The target surface covered by this minibinder was a helical patch of aromatic and mostly acidic side chains, bordered by an acidic loop. It belonged to a gamma-glutamylcyclotransferase AIG2-like domain-containing protein from Bacteroidota. Every structure and outcome here was computed, with nothing measured experimentally.

Target sequence: MNQTTVHQIFVYGSLRSGFNAPAYEYISRYFQLVAPAKVRGLLFDMGEYPAAVPTQQDHFLLGELYAIKQEEEFGWALDQLDEYEGINESPEDSPVSFKRELVEVITESGNTIAWIYWFSGSIADKPLIASGDVLEYLHQQQQKK

Starting binder: NRPMTPEQREILRRVREIFENVELGEEALIRLWIYLARNLPGFPEARELRLRIIRAYRRLRRQ

Computed backbone of the complex, before any changes:
């Protein structure tokens, strides 16, 4: 399968609809929500942001599957997401490092393929978000205050 | 690849002026980044400014 023909993204962090961040306005401009979804992975609390890594364990990230509204805009839209996530930046310019990869995404209506941003740095000493759901985690953290 | 129109150059000039001369919070920075991405797609000059803005945004989020 040609990687340039995959026009879907899976988001699990600040780009999810429930964050109420300006970045969601950008997502909704170019992308249409397809479904709630999950991807096999481990989610960690990095303090300032959530970060996910791939796993073979029976753990899942909870998030959302989006498809591009206009296919001809996908390259540009994805380039902007790369800028937002800081992909391919040196540690001097951005200490956060992510890699964009294709992944199998599970939805109620079946499985599909989408782009995900995996964290590529160290997760040493970082709390695991066992539910895989950053929004539920943040809600619980607010209740502990 | 075509040169910027006068309107596009004015957008870039105004955003650069704001970014360089106004103390901006997290929300203002991300909104400027979105504005440039939407209005000046594919221009290297705008890309340079977008990168400066988004790096500043990420630095503020760490505080």
């Amino acid at each position: 399968m040609n990687q340039t023909t995959v026009h879907q993204i899976f988001v699990y962090g600040s780009l999810r609809s429930g964050f109420n961040a300006p970045a969601y306005e950008y997502i909704s401009r170019y992308f249409q929500l397809v479904a709630p979804a999950k991807v096999r992975g481990l989610l960690f609390d990095m303090g300032e942001y959530p970060a996910a890594v791939p796993t073979q364990q029976d753990h899942f990230l909870l998030g959302e599957l989006y498809a591009i509204k206009q296919e001809e805009e996908f390259g540009w839209a994805l380039d902007q997401l790369d800028e937002y996530e800081g992909i391919n930046e040196s540690p001097e310019d951005s200490p956060v490092s992510f890699k964009r990869e294709l992944v199998e995404v599970i939805t109620e209506s079946g499985n599909t393929i989408a782009w995900i941003y995996w964290f590529s740095g160290s997760i040493a000493d970082k709390p695991l978000i066992a539910s895989g759901d950053v929004l539920e985690y943040l809600h619980q953290q607010q209740q502990k205050k | 690849n075509r040169p910027m129109t006068p309107e596009q150059r004015e957008i870039l000039r105004r955003v650069r002026e704001i970014f360089e001369n106004v103390e901006l919070g997290e929300e203002a920075l991300i909104r400027l980044w979105i504005y440039l991405a939407r209005n000046l797609p594919g221009f290297p000059e705008a890309r340079e400014l977008r990168l400066r803005i988004i790096r500043a945004y990420r630095r503020l989020r760490r505080q």

The binder's second helix lay across the target's P22, Y26, Q80 and Y84, while its third ran from target W76 past E83 and Y84 to the loop around E89. Each variant was compared with the template, the best design up to that point.

## R50Y

R50Y was predicted to bind far more weakly than the starting design. On the binder's third helix, R50 had packed against target W76, hydrogen-bonded to Q80 and formed a salt bridge with E83. Tyrosine lay against W76 and Q80 but made neither polar link, suggesting that packing could not replace a positive charge here.

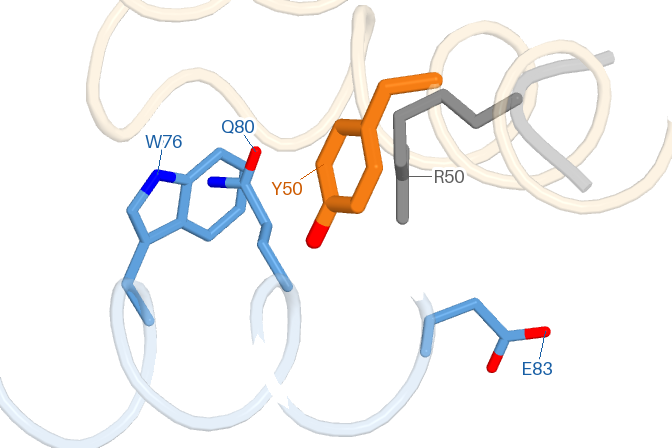
R50Y beside target W76, Q80 and E83, with the old side chain gray, the new one orange and target residues blue. Each close-up shows one of several predicted models, with close polar atoms joined by dashes; the text counts only contacts that most of the models share.

## I30T + I54L

The pair I30T + I54L underperformed in silico. On the second helix, binder I30 had touched target P22 and Y84, whereas the smaller, polar threonine touched P22 and A23. On the third, leucine kept I54's contacts with target E83 and Y84. Less cover for the tyrosine ring may have mattered, but this variant could not separate the edits.

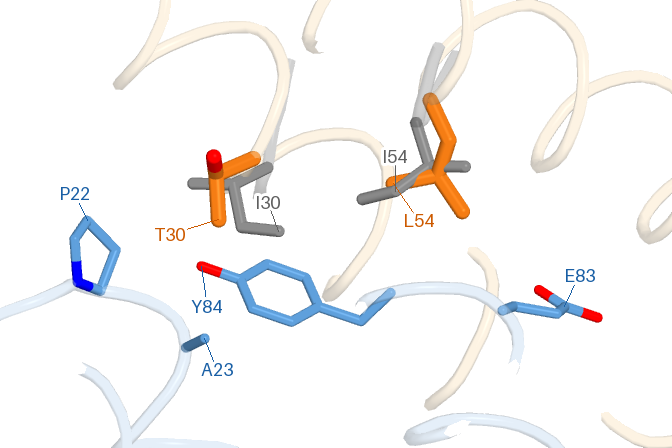
I30T + I54L with target P22, A23, E83 and Y84.

## G42A

With G42A, predicted binding weakened. This glycine, in the loop between the binder's second and third helices, had only grazed target W76. Alanine packed against that ring, and binder R47 gained a salt bridge to target E83, so the contacts did not explain the decline. The loop may have needed glycine's backbone freedom.

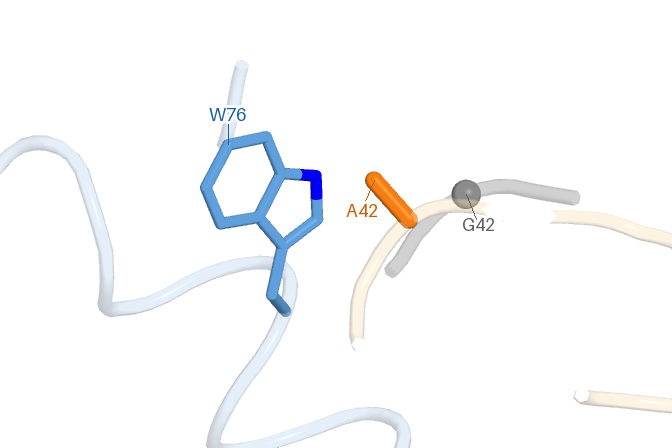
G42A next to target W76.

## Y57L

Y57L underperformed badly in silico. Binder Y57, on the third helix, had rested against target Y84, and with leucine the complex could not be modelled reliably. The shorter, branched side chain may have lacked reach or polarity, but no new contacts could be read.

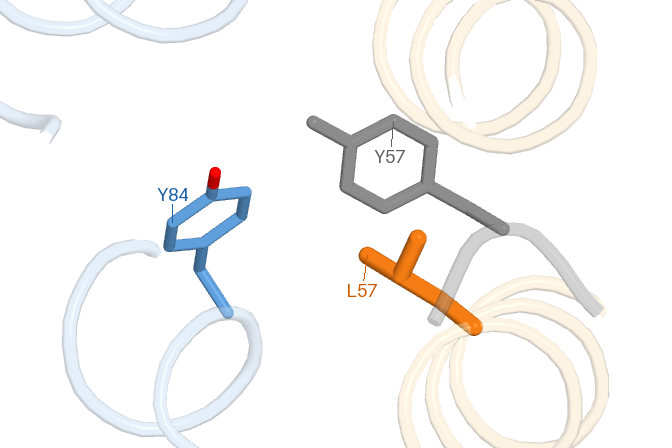
Y57L near target Y84.

## R58S

Predicted binding was much weaker with R58S. From the third helix, binder R58 had hydrogen-bonded to the backbone of target E83 and Y84 and to S94, and paired with the charge of E89. The serine variant had no dependable docked structure. A short, neutral side chain presumably could not span those partners.

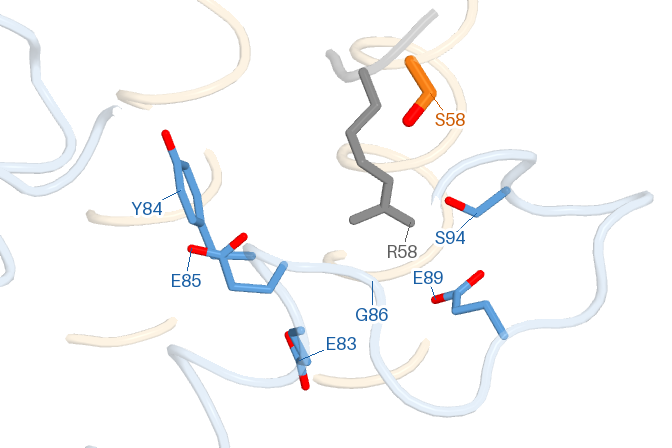
R58S laid onto the template's pose, with target E83, Y84, E89 and S94.

## R58K

R58K also underperformed in silico, though less severely. Lysine kept the hydrogen bond to the target's Y84 backbone and packed against E85, but lost the links to E83, E89 and S94. Charge alone appeared insufficient: arginine's broad guanidinium group can engage several acceptors more readily than a single amine can.

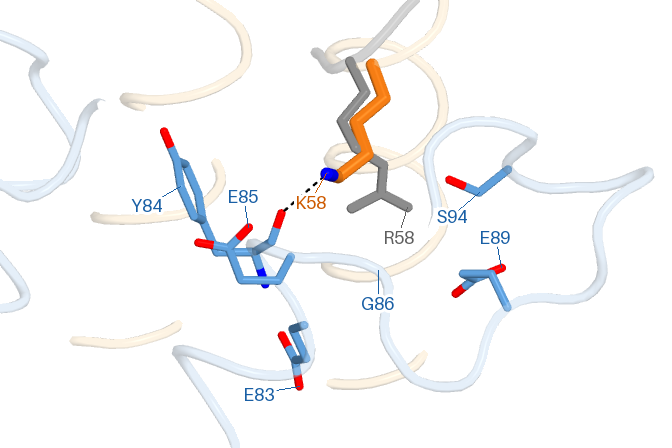
R58K among target E83, Y84, E85, E89 and S94.

## I34V

I34V was predicted to bind more tightly and became the template. On the second helix, isoleucine had packed against target Y26, while valine met E25. Binder W33 now reached Y26, and the backbone of binder A37 hydrogen-bonded to target Q80, although binder R58 lost its bond to the Y84 backbone. Trimming one carbon may have let the helix settle closer.

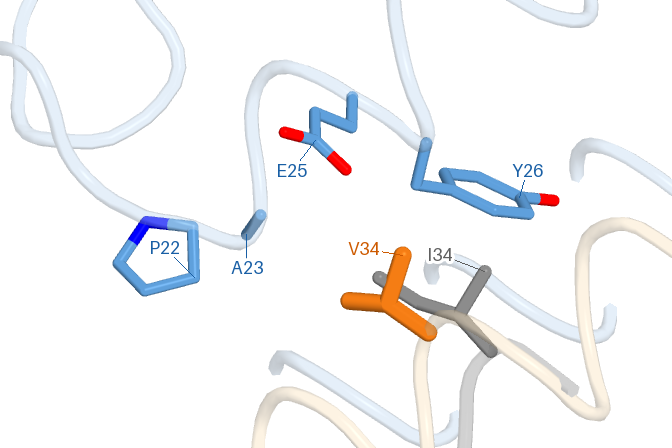
I34V beside target E25 and Y26.

## E27N + R38I

Together, E27N + R38I outperformed the template in silico, and both were carried forward. Binder position 27 only brushed target P22 before and after. At the end of the second helix, isoleucine retained R38's packing against target E25 and R29, without its hydrogen bonds. Removing a positive charge beside R29 could have helped, as could shedding a negative one near an acidic target.

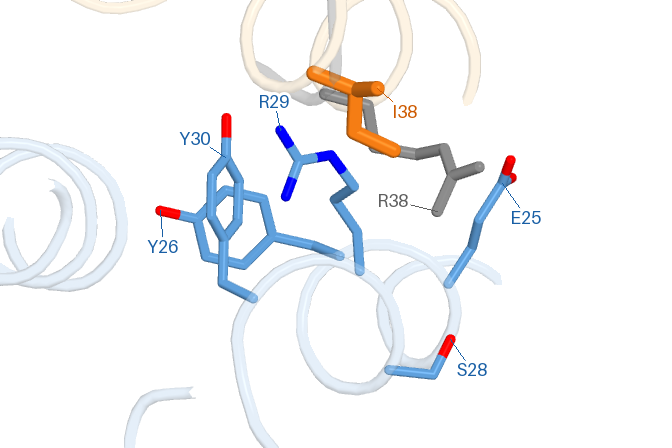
R38I with target E25, Y26, R29 and Y30.

## Y57R

Y57R left predicted binding about the same, and the template stayed. By now, binder Y57 had no consistent target contact. Arginine packed against target Y84 and hydrogen-bonded to its backbone, but binder R55 lost its salt bridge to target D93, perhaps cancelling the gain. Position 57 thus accepted a long side chain with a polar tip, although leucine had been tried in an earlier template.

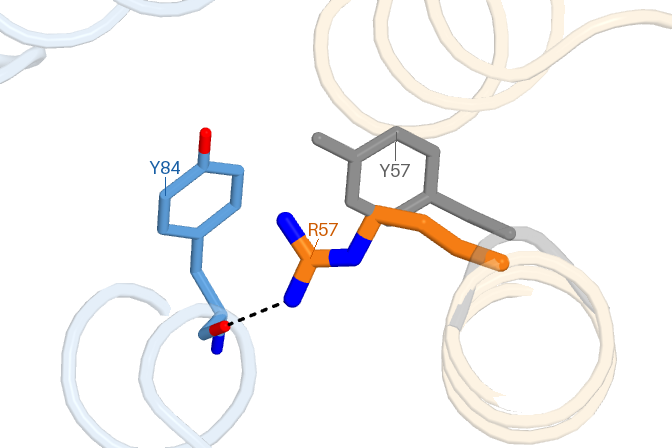
Y57R alongside target Y84.

## P41M + L51D

The variant P41M + L51D was predicted to bind far more weakly. In the binder's loop, methionine extended proline's contact with target W76 to Y30, E73 and A77. On the third helix, aspartate replaced leucine's packing against target E83 with a nearby like charge. Repulsion was a plausible cause, but so was losing the loop's rigid proline, and neither edit was tried alone.

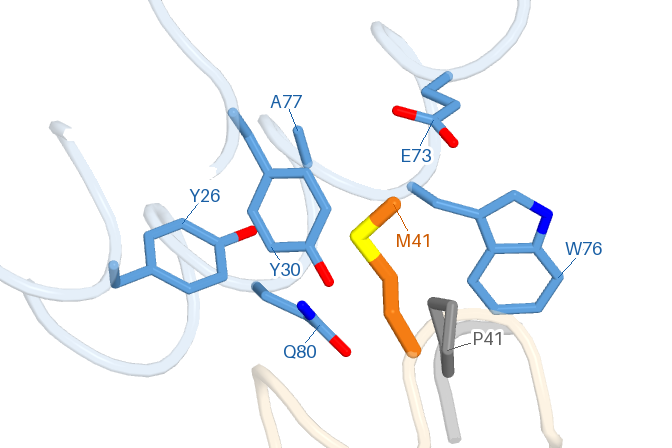
P41M with target Y30, E73, W76 and A77.

## W33N + I54Q

In silico, W33N + I54Q underperformed by a wide margin. Binder W33, on the second helix, had contacted target Y26, Q80 and Y84 and hydrogen-bonded to E83, while binder I54 had also packed against Y84. With amides at both positions, no credible binding arrangement emerged. The pair probably stripped the interface of its hydrophobic center, though each edit's share was unknown.

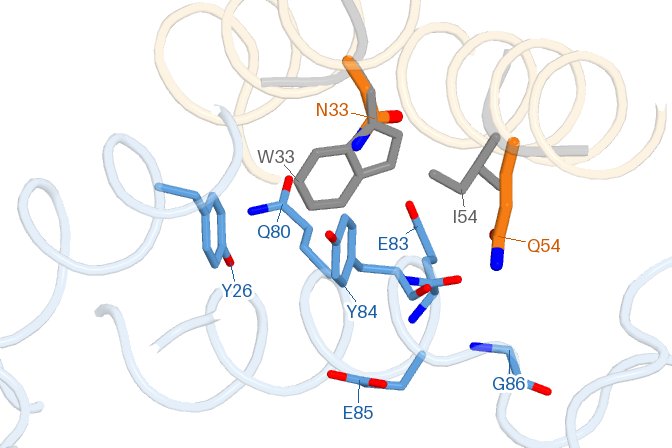
W33N + I54Q laid onto the template's pose, with target Y26, Q80, E83 and Y84.

## I54L

On its own, I54L outperformed the template in silico and was kept. Isoleucine had by now touched only target Y84, whereas leucine, branching farther from the backbone, reached E83 too. Binder R58 and R62 gained hydrogen bonds to the backbone of target Y84 and E92, respectively, while binder W33 lost its bond to E83. Leucine may have seated the third helix better. This cast suspicion on I30T in the earlier pair, although the template had since changed.

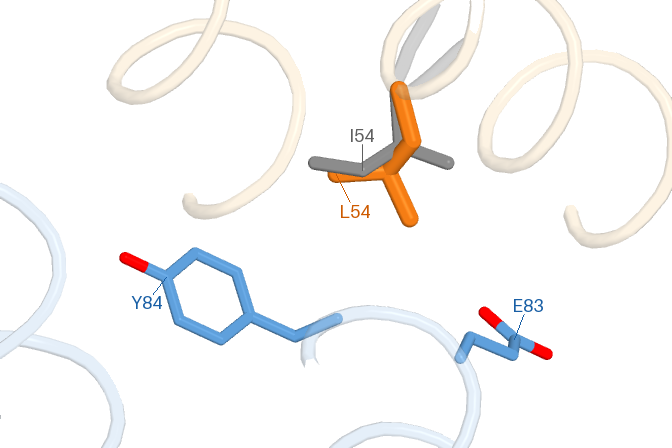
I54L against target E83 and Y84.

## N27M + R62V

N27M + R62V made no clear difference to predicted binding, and neither edit was kept. Methionine packed against target P22, which binder N27 had only skimmed. Near the binder's C-terminus, valine lost R62's hydrogen bond to the target's E92 backbone and most of its contact with P95. Either both peripheral changes mattered little or they offset each other.

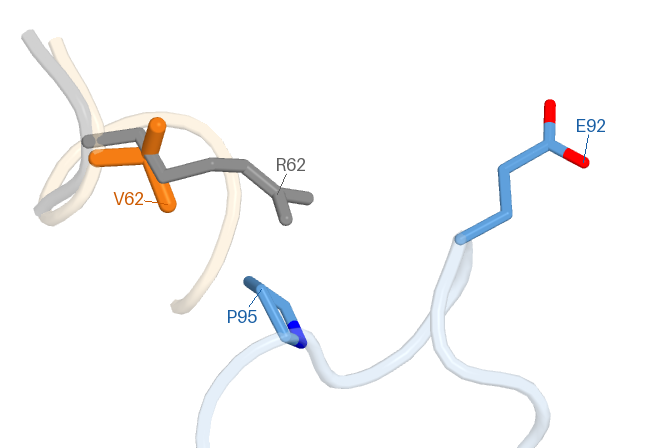
R62V near target E92 and P95.

## R61I

R61I performed on a par with the template in silico and was not adopted. Late in the third helix, binder R61 had made only glancing contact with target E48 and Y49, and isoleucine just grazed E48. Binder R62 lost its bond to the target's E92 backbone at no evident cost, suggesting that this edge contributed little.

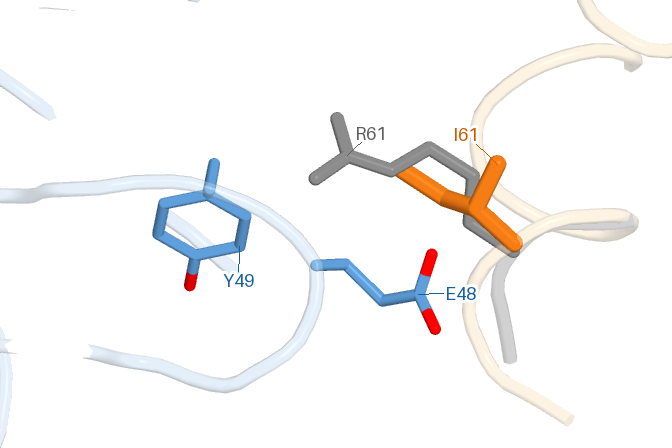
R61I near target E48 and Y49.

## I38R

The reversal I38R was predicted to bind more weakly. Binder I38 had packed against target E25 and R29. Arginine still touched R29 and hydrogen-bonded to the E25 backbone, but gave up the packing against E25 and returned a positive charge beside R29. Because this isolated position 38, it suggested that isoleucine had contributed to the gain from E27N + R38I.

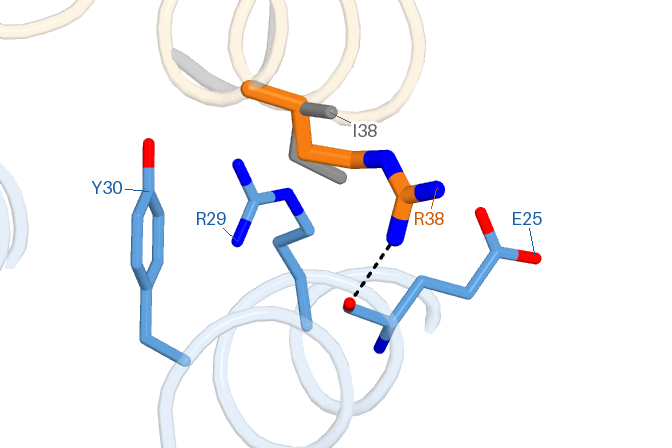
I38R with target E25, R29 and Y30.

## A37Y

A37Y underperformed sharply in silico. Binder A37, on the second helix, had sat against target Y26, with backbone hydrogen bonds to Y30 and Q80. Tyrosine instead packed against W76, Q80 and E83 and bonded to the Q80 backbone. Meanwhile, binder W33 lost target Y26, and binder V34 and I38 lost E25. The bulky ring probably pried the helix away from that side of the site.

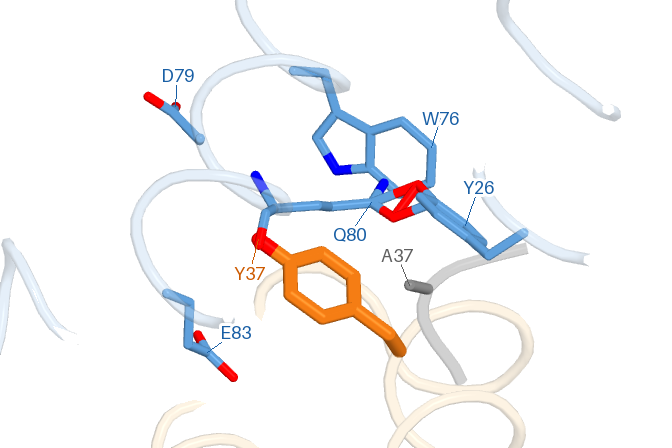
A37Y among target Y26, W76, Q80 and E83.

## What the predictions favored

The best design overall carried E27N + I34V + R38I + I54L. It was predicted to bind far more tightly than the starting design, with a confidently modelled interface.

Final binder: NRPMTPEQREILRRVREIFENVELGENALIRLWVYLAINLPGFPEARELRLRILRAYRRLRRQ

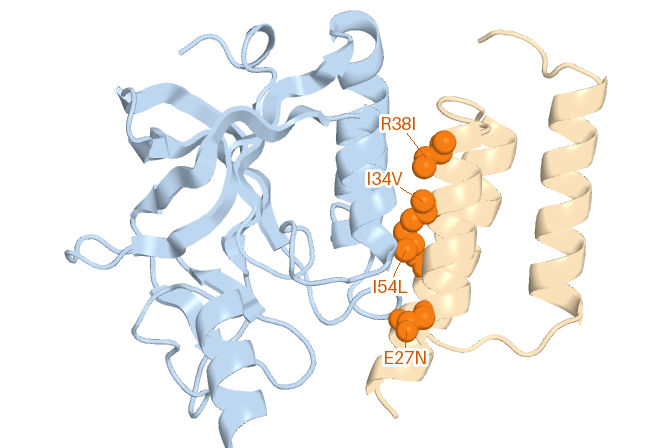
The final complex, with the target pale blue, the binder pale orange and side chains that differ from the start as orange spheres.

The predictions favored a hydrophobic center of binder I30, W33 and L54 around target Y84, though the evidence for I30 and W33 came from paired edits. Against the target's E25 to Y30 stretch, they preferred compact, nonpolar binder residues: valine at 34, alanine at 37 and isoleucine at 38. The acidic side called for arginine at binder positions 50 and 58, facing target E83 and E89, and even lysine fell short at 58. Binder position 57 accommodated tyrosine or arginine, while 27, 61 and 62 appeared more forgiving.

The changes to avoid in the binder, by these predictions, were bulk at 37, arginine at 38, leucine at 57 and replacing the loop's G42 with alanine. Less certainly, they also argued against polar residues in the center and an acidic side chain facing target E83.